Side-chain substitutions in a nanobody against a winged helix-turn-helix protein

An arginine near the end of a helix was the most distinctive residue of this site on a winged helix-turn-helix domain-containing protein from Pasteurellaceae. The starting nanobody met its charge with an aspartate and surrounded it with a leucine, a valine and a tyrosine. All structures and binding outcomes described here were computed predictions rather than measurements.

Target sequence: MNTIKDTSTATQRQEIIKALRLGSKSTIQFREEMGICSPAPRVKELRERGFDISTSYRQETDTAGVKHRIGVYTLIAEPETKGIGGK

Starting nanobody: QVKLEESGGGLVQAGGSLRLSCAASGSTSSIYLVGWFRQAPGKEREFVADIVLGTDKTYYADSVKGRFTIYRDNYKNTVYLQMNSLKPEDTAVYYCNAEDLLTLEAYWGQGTQVTVSS

Structure prediction before any mutation:
Amino acid sequence: MNTIKDTSTATQRQEIIKALRLGSKSTIQFREEMGICSPAPRVKELRERGFDISTSYRQETDTAGVKHRIGVYTLIAEPETKGIGGK
Amino acid sequence: QVKLEESGGGLVQAGGSLRLSCAASGSTSSIYLVGWFRQAPGKEREFVADIVLGTDKTYYADSVKGRFTIYRDNYKNTVYLQMNSLKPEDTAVYYCNAEDLLTLEAYWGQGTQVTVSS
């Protein structure tokens, strides 16, 4: 029996935080650079747990000249820490 | 370094109750999230519940909503999982998990067995 060492959604949340601490990241960057194909559900989970993450948009034009609206995530604030036995 | 010690597991009849405890020691001041996961034989470890320490907001897996309650002790570094209306499908090893906000490290306890007989 193998114990699963990587709970993939939790690992993705941690990697998202690490990346966003270094700067804003687009949905494309999450997919292509980090292998996180669907960052939105993970970001929702992070927001629920006290991370203030904004979504903004930028336009990109593809090789056919079609404009696309690309989501960009930015970490604005992180939750407070107070230890397990705090008020 | 954070050490987590689970207790409170055991054998219980279906419909019964147990309370699990997760006692933490060490450098806990930057822990922001504590939760419980469980793993039945031959299955993946699955999320059960967690509590955000800054706000005391709680989140539950759909399979346990309304039956399980996570809460913390104001005097101790301890988080509890009250498990009511237990079913045989709740049989698993229950693991406490804590996440450190500064390091993004996750800490795990050794687990406590919960067995629910029909």

That arginine was target R49. Numbering runs sequentially along each chain, not by an antibody scheme, and residues belong to the nanobody unless marked as the target's. Each variant was made from the baseline, the best design so far, and compared with it. CDR1, CDR2 and CDR3 are the nanobody's binding loops.

The first variant combined G54Y and Y59W in CDR2. G54 had grazed target E80 and K82, while Y59 lay against target E48 and R49 and hydrogen-bonded to the former's backbone. Predicted binding was reduced. Y54 gained a hydrogen bond to target E80, but W59 kept only the packing. Losing the tyrosine hydroxyl at 59 may have outweighed the gain.

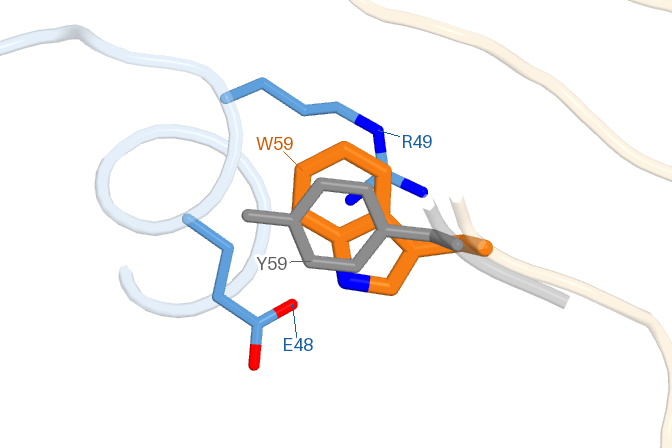
Y59W beside target E48 and R49, with the old side chain gray, the new one orange and target residues blue. These views use one predicted model apiece and draw its polar contacts as dashes; the text follows the consensus of the predictions, so the two can differ.

S29R and L53F came next. S29, in CDR1, had skimmed target T81 to G83, and L53, in CDR2, rested on target G83 and I84. The pair was predicted to diminish binding. R29 found no charged partner and F53 reached the same residues as leucine, so the extra bulk apparently bought nothing.

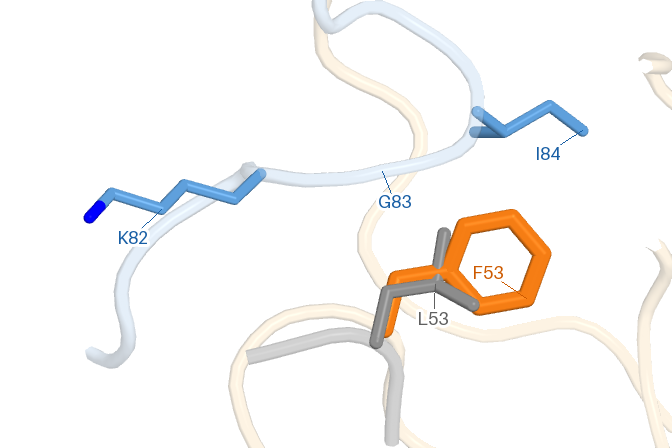
L53F near target K82, G83 and I84.

Y32W enlarged a CDR1 ring that lay on target F51 and P79, while G54S added a side chain near target E80. Predicted binding improved, and both substitutions were carried forward. W32 kept the old partners and also reached target R49, while S54 settled against target E80. The broader indole plausibly covered this patch better, though either change could have contributed.

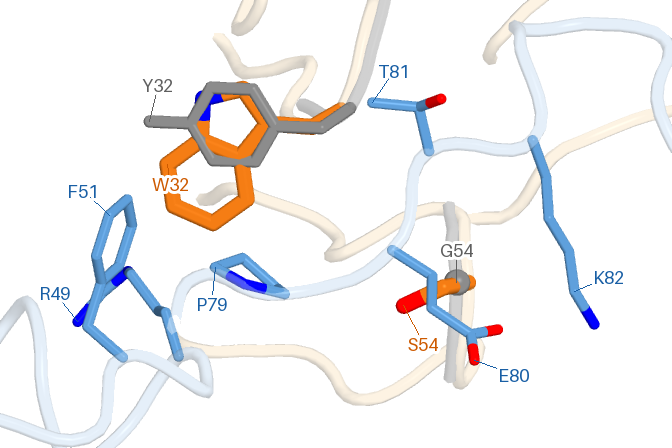
Y32W and G54S with target R49, F51, P79 and E80.

W32G, L33E and D50T altered three neighbors of target R49: W32 and L33 had pressed against it, and D50 formed the salt bridge. Predicted binding fell. E33 supplied a replacement salt bridge, but G32 and T50 made no lasting contact, and contacts along the target's C-terminal loop shifted. A relocated charge pair probably could not make up for the missing ring and aspartate.

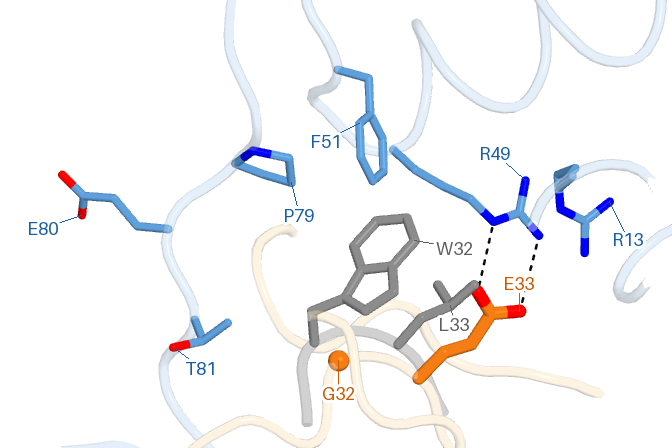
W32G and L33E with target R13, R49, F51 and P79.

The next variant carried I31V in CDR1 with L102N and A106V in CDR3. I31 had touched target I84 and shared a backbone hydrogen bond with target G83; L102 and A106 only brushed target R21 and Q14, respectively. The trio was predicted to boost binding and became the baseline. V31 preserved both contacts, N102 had no steady partner, and V106 nestled against target A10 and Q14. Elsewhere, W32 reached target L46, E99 met target A10, and the E105 backbone bonded to target Q14. Closer seating of CDR3 on the helix was a likely explanation.

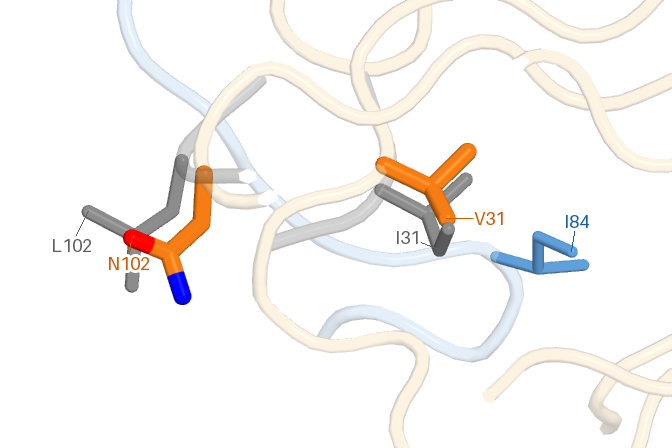
I31V and L102N, shown with target I84.

S29N, W32E and L33Y all fell in CDR1. The S29 backbone had bonded to target T81, W32 spanned target L46, R49, F51 and P79, and L33 flanked the arginine. Predicted binding dropped sharply. The nanobody could not be placed reliably, leaving its new contacts unknown. A carboxylate on the largely nonpolar patch beneath W32 was a plausible cause.

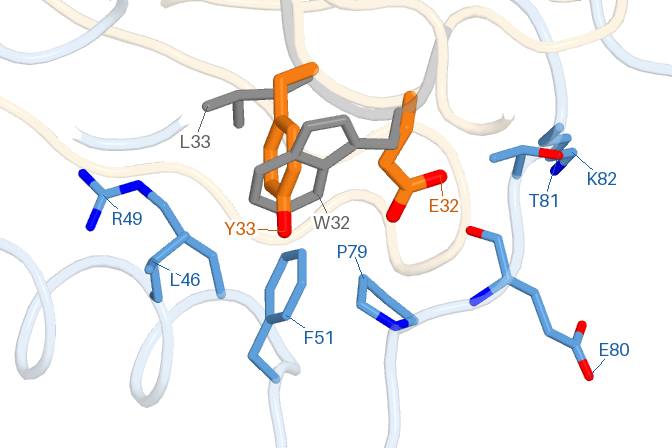
W32E and L33Y laid onto the earlier design's pose, near target L46, R49, F51 and P79.

Y59W was then paired with L101F. Y59 had bonded to the target E48 backbone, while L101 in CDR3 lay on target F51, P79 and T81, its backbone bonded to target R21. This variant was predicted to diminish binding greatly. W59 again lacked the hydrogen bond, F101 lost target F51 and P79, and CDR1 backbone bonds to the C-terminal loop disappeared. A rigid ring may have fitted poorly in the leucine's place.

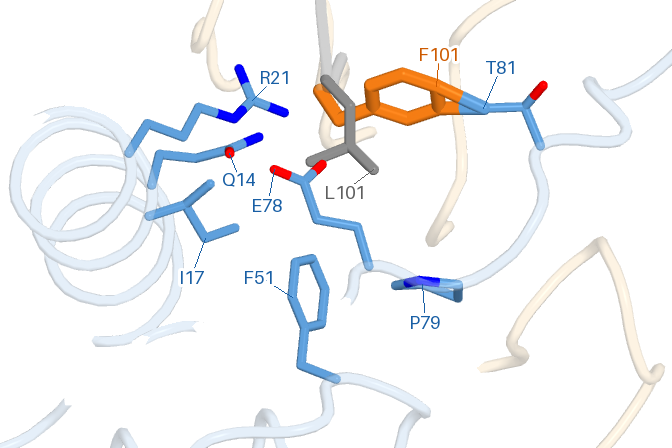
L101F among target R21, F51, P79 and T81.

S54G and V106A restored two starting residues, alongside E105Q. S54 had touched target E80, V106 covered target A10 and Q14, and the E105 backbone bonded to that glutamine. Binding was predicted to weaken. G54 made a backbone hydrogen bond to target K82, but Q105 and A106 scarcely reached target Q14. This supported the idea that valine helped seat CDR3, without isolating it.

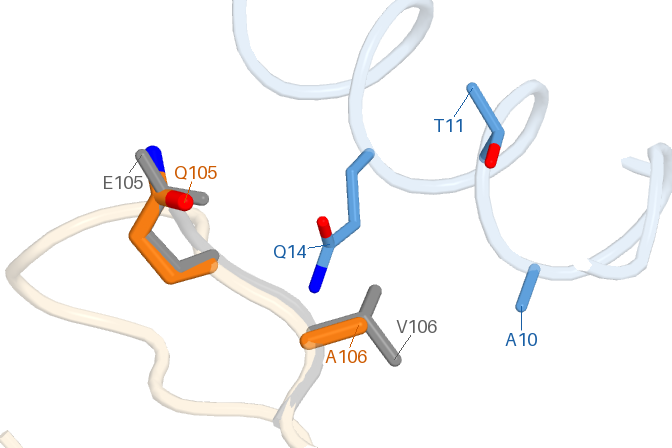
V106A and E105Q beside target A10, T11 and Q14.

V31Q, D50Y and V52W introduced three larger side chains. V31 had contacted target G83 and I84, while D50 and V52 held target R49 by charge and by packing. Predicted binding was much reduced, and no dependable bound arrangement emerged. Removing the arginine's acidic partner while crowding it with rings may have been responsible.

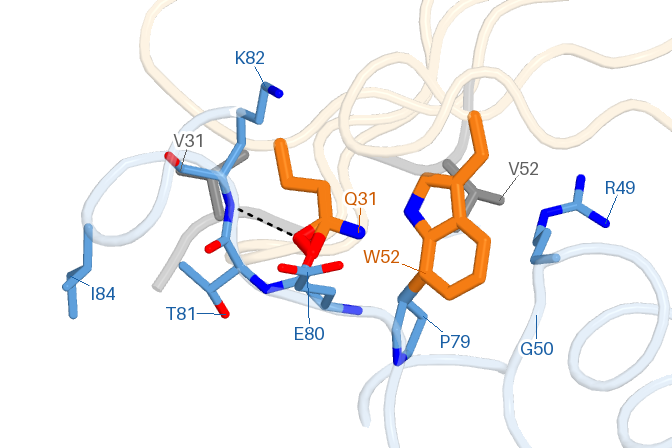
V31Q and V52W with target R49, P79 and I84.

S54R and L101E placed charges where serine had met target E80 and leucine had covered target F51, P79 and T81. A large loss of predicted binding followed. The modelled complex was too uncertain to read contacts from. Arginine could in principle pair with target E80, so burying glutamate against a nonpolar surface seemed the likelier problem.

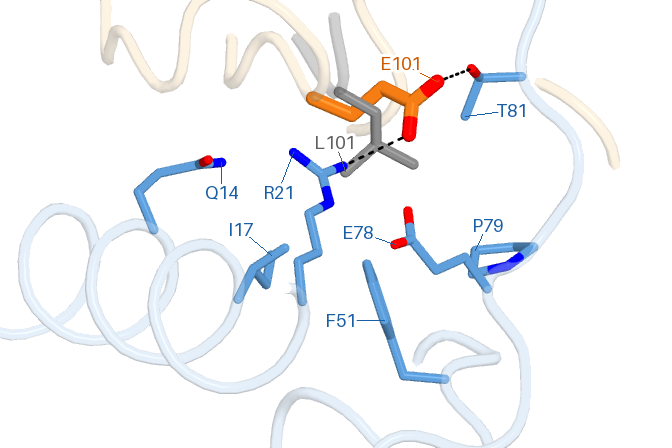
L101E with target R21, F51, P79 and T81.

T28L changed a CDR1 residue at the fringe of target G83 and I84, and L104I changed a CDR3 residue lying along target I17, K18 and R21. Predicted binding declined. Yet L28 now pressed on target I84, and I104 added target Q14 to the old partners. The contacts did not explain this result.

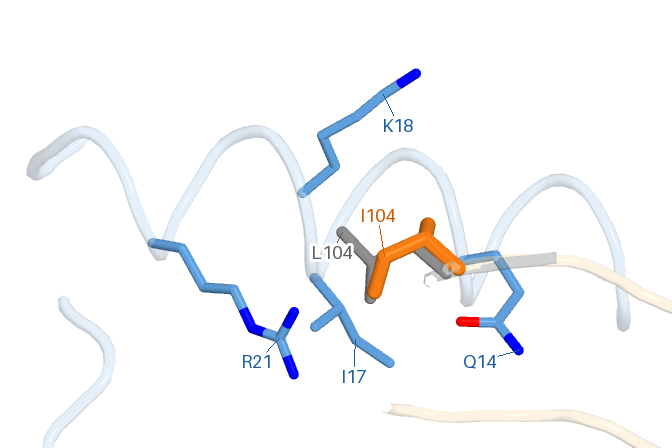
L104I against target Q14, I17, K18 and R21.

L53W and L101I replaced two leucines, the first resting on target G83 and I84, the second on target F51, P79 and T81. Together they were predicted to diminish binding. W53 lost target G83, I101 lost target P79, and CDR1 backbone bonds to that loop vanished again. Leucine's shape may have mattered at both positions, beyond its hydrophobicity.

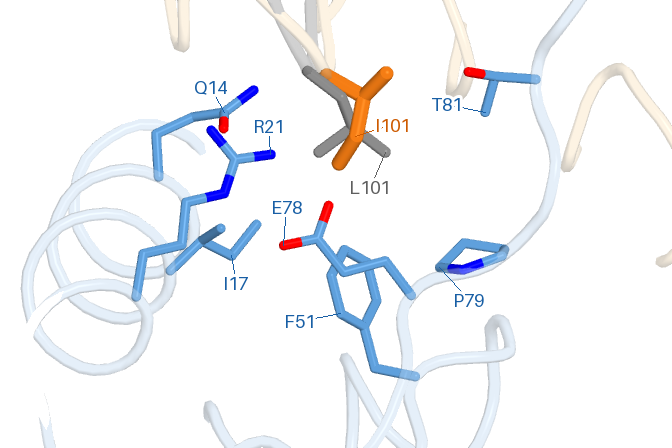
L101I near target R21, F51, P79 and T81.

In the variant with T55G, T103S and E105K, neither threonine had engaged the target steadily, whereas the E105 backbone bonded to target Q14. Predicted binding was reduced. G55 and S103 remained unengaged, and K105 lost the bond, although E99 gained one to the same glutamine. The charge reversal may have shifted the CDR3 backbone.

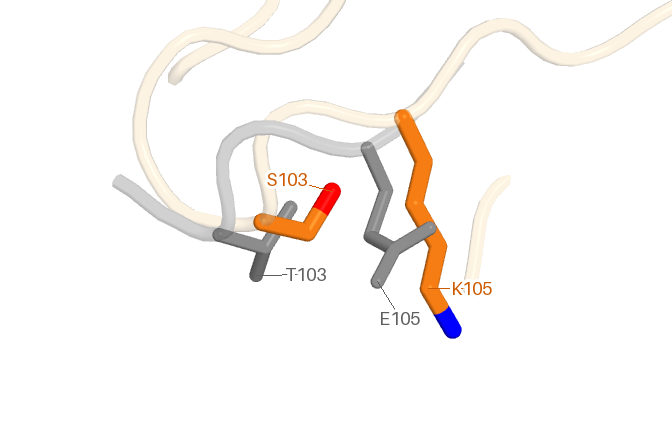
E105K and T103S, with no target residue close enough to be drawn.

V31A and E99D each shortened a side chain. V31 had leaned on target I84, and E99 in CDR3 touched target A10 and formed a salt bridge with target R13. Predicted binding fell steeply, with no trustworthy placement of the nanobody. Aspartate may have been too short to reach the arginine, or alanine too small to cover the isoleucine.

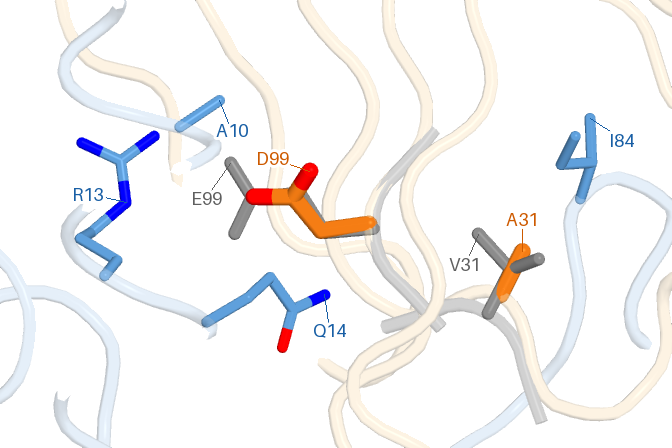
E99D and V31A laid onto the earlier design's pose, with target A10, R13, Q14 and I84.

L33M and S54N changed residues that lay against target R49 and E80, respectively. Predicted binding was essentially unchanged, and the baseline stayed. M33 kept the arginine contact, while N54 bonded to the target E80 backbone and also reached target K82. Both seemed tolerated, although the added hydrogen bond brought no evident net gain.

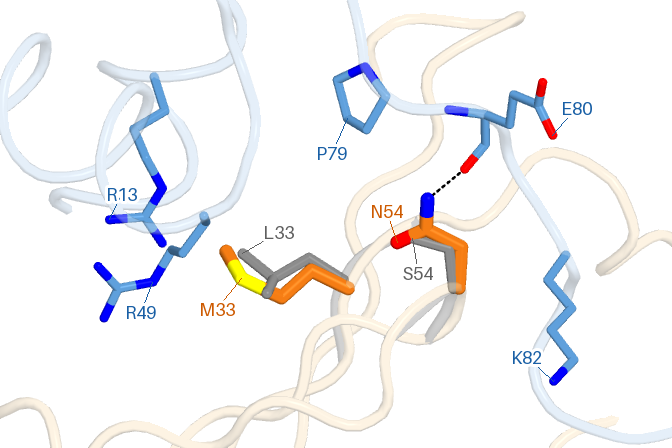
S54N and L33M with target R49, E80 and K82.

S54I and T103P replaced the serine beside target E80 and a CDR3 threonine with no steady partner. The pair was predicted to boost binding and was kept. I54 lay against target E80 and K82, perhaps along their aliphatic stems. P103 still made no steady contact but may have stiffened CDR3. The gain came despite V31 losing its backbone bond to target G83 and L101 losing target T81.

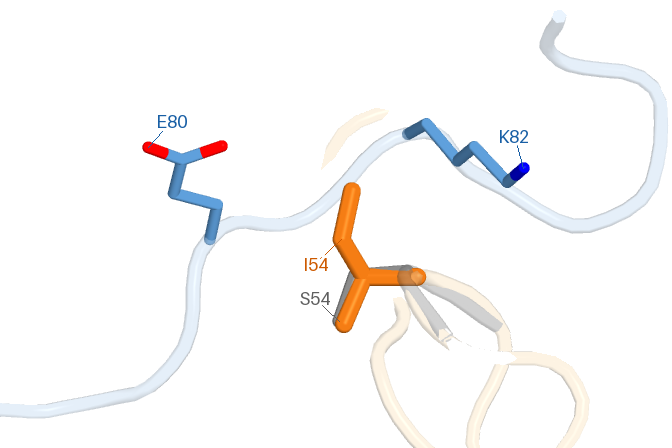
S54I beside target E80 and K82.

D50E, E105N and V106H altered the salt bridge partner of target R49, the residue whose backbone bonded to target Q14, and the valine on target A10 and Q14. Predicted binding was reduced. E50 bridged both target R13 and R49, and N105 kept the backbone bond, but H106 only skimmed the helix. W32 also lost target L46, and L33 lost target R49. The lost packing probably outweighed the extra charge pair.

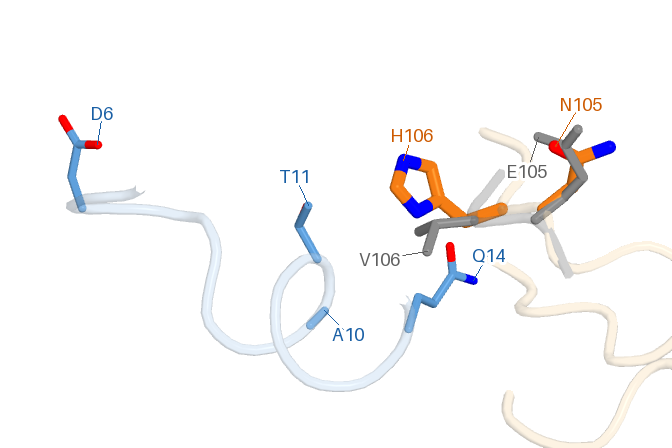
V106H and E105N near target D6, A10, T11 and Q14.

The best design overall was the baseline that emerged with S54I and T103P. It differed from the start by I31V, Y32W, G54I, L102N, T103P and A106V. Its predicted binding was greatly improved over the starting nanobody's, and its interface was modelled with confidence.

Final nanobody: QVKLEESGGGLVQAGGSLRLSCAASGSTSSVWLVGWFRQAPGKEREFVADIVLITDKTYYADSVKGRFTIYRDNYKNTVYLQMNSLKPEDTAVYYCNAEDLNPLEVYWGQGTQVTVSS

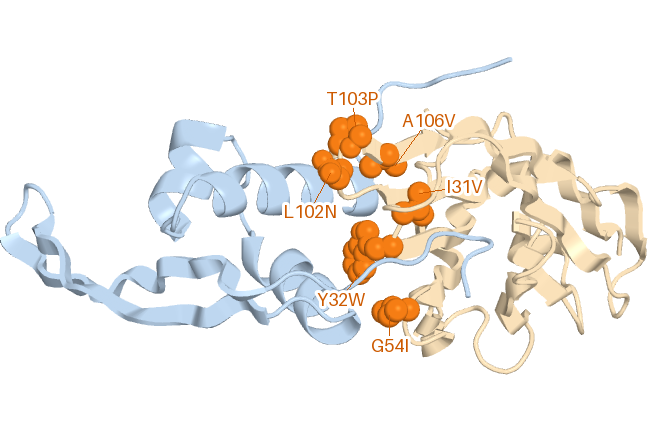
The whole final complex, with the target pale blue, the nanobody pale orange and side chains that differ from the start as orange spheres.

The predictions favored a binder that held three parts of this target, although substitutions always came in groups, so each single preference remained an inference. Around target R49, they favored aspartate at 50 for the salt bridge, aliphatic side chains at 33 and 52, tyrosine at 59 to bond to the target E48 backbone, and tryptophan at 32 extending over target L46, F51 and P79. Leucine at 101 shared that nonpolar patch.

Along the helix from target A10 to R21, they favored glutamate at 99 opposite target R13, leucine at 104, a backbone at 105 positioned to bond to target Q14, and a compact valine at 106. On the C-terminal loop, they favored modest aliphatic side chains at 31 and 53 around target I84, and isoleucine at 54 against target E80 and K82.

Predicted binding suffered in variants that put a charge at 32 or 101, removed the acid at 50, shortened the one at 99, replaced the tyrosine at 59, or introduced aromatic rings at 52, 53 or 101. On this target, the predictions generally rewarded close nonpolar fit around the existing salt bridges over added charges or hydrogen bonds.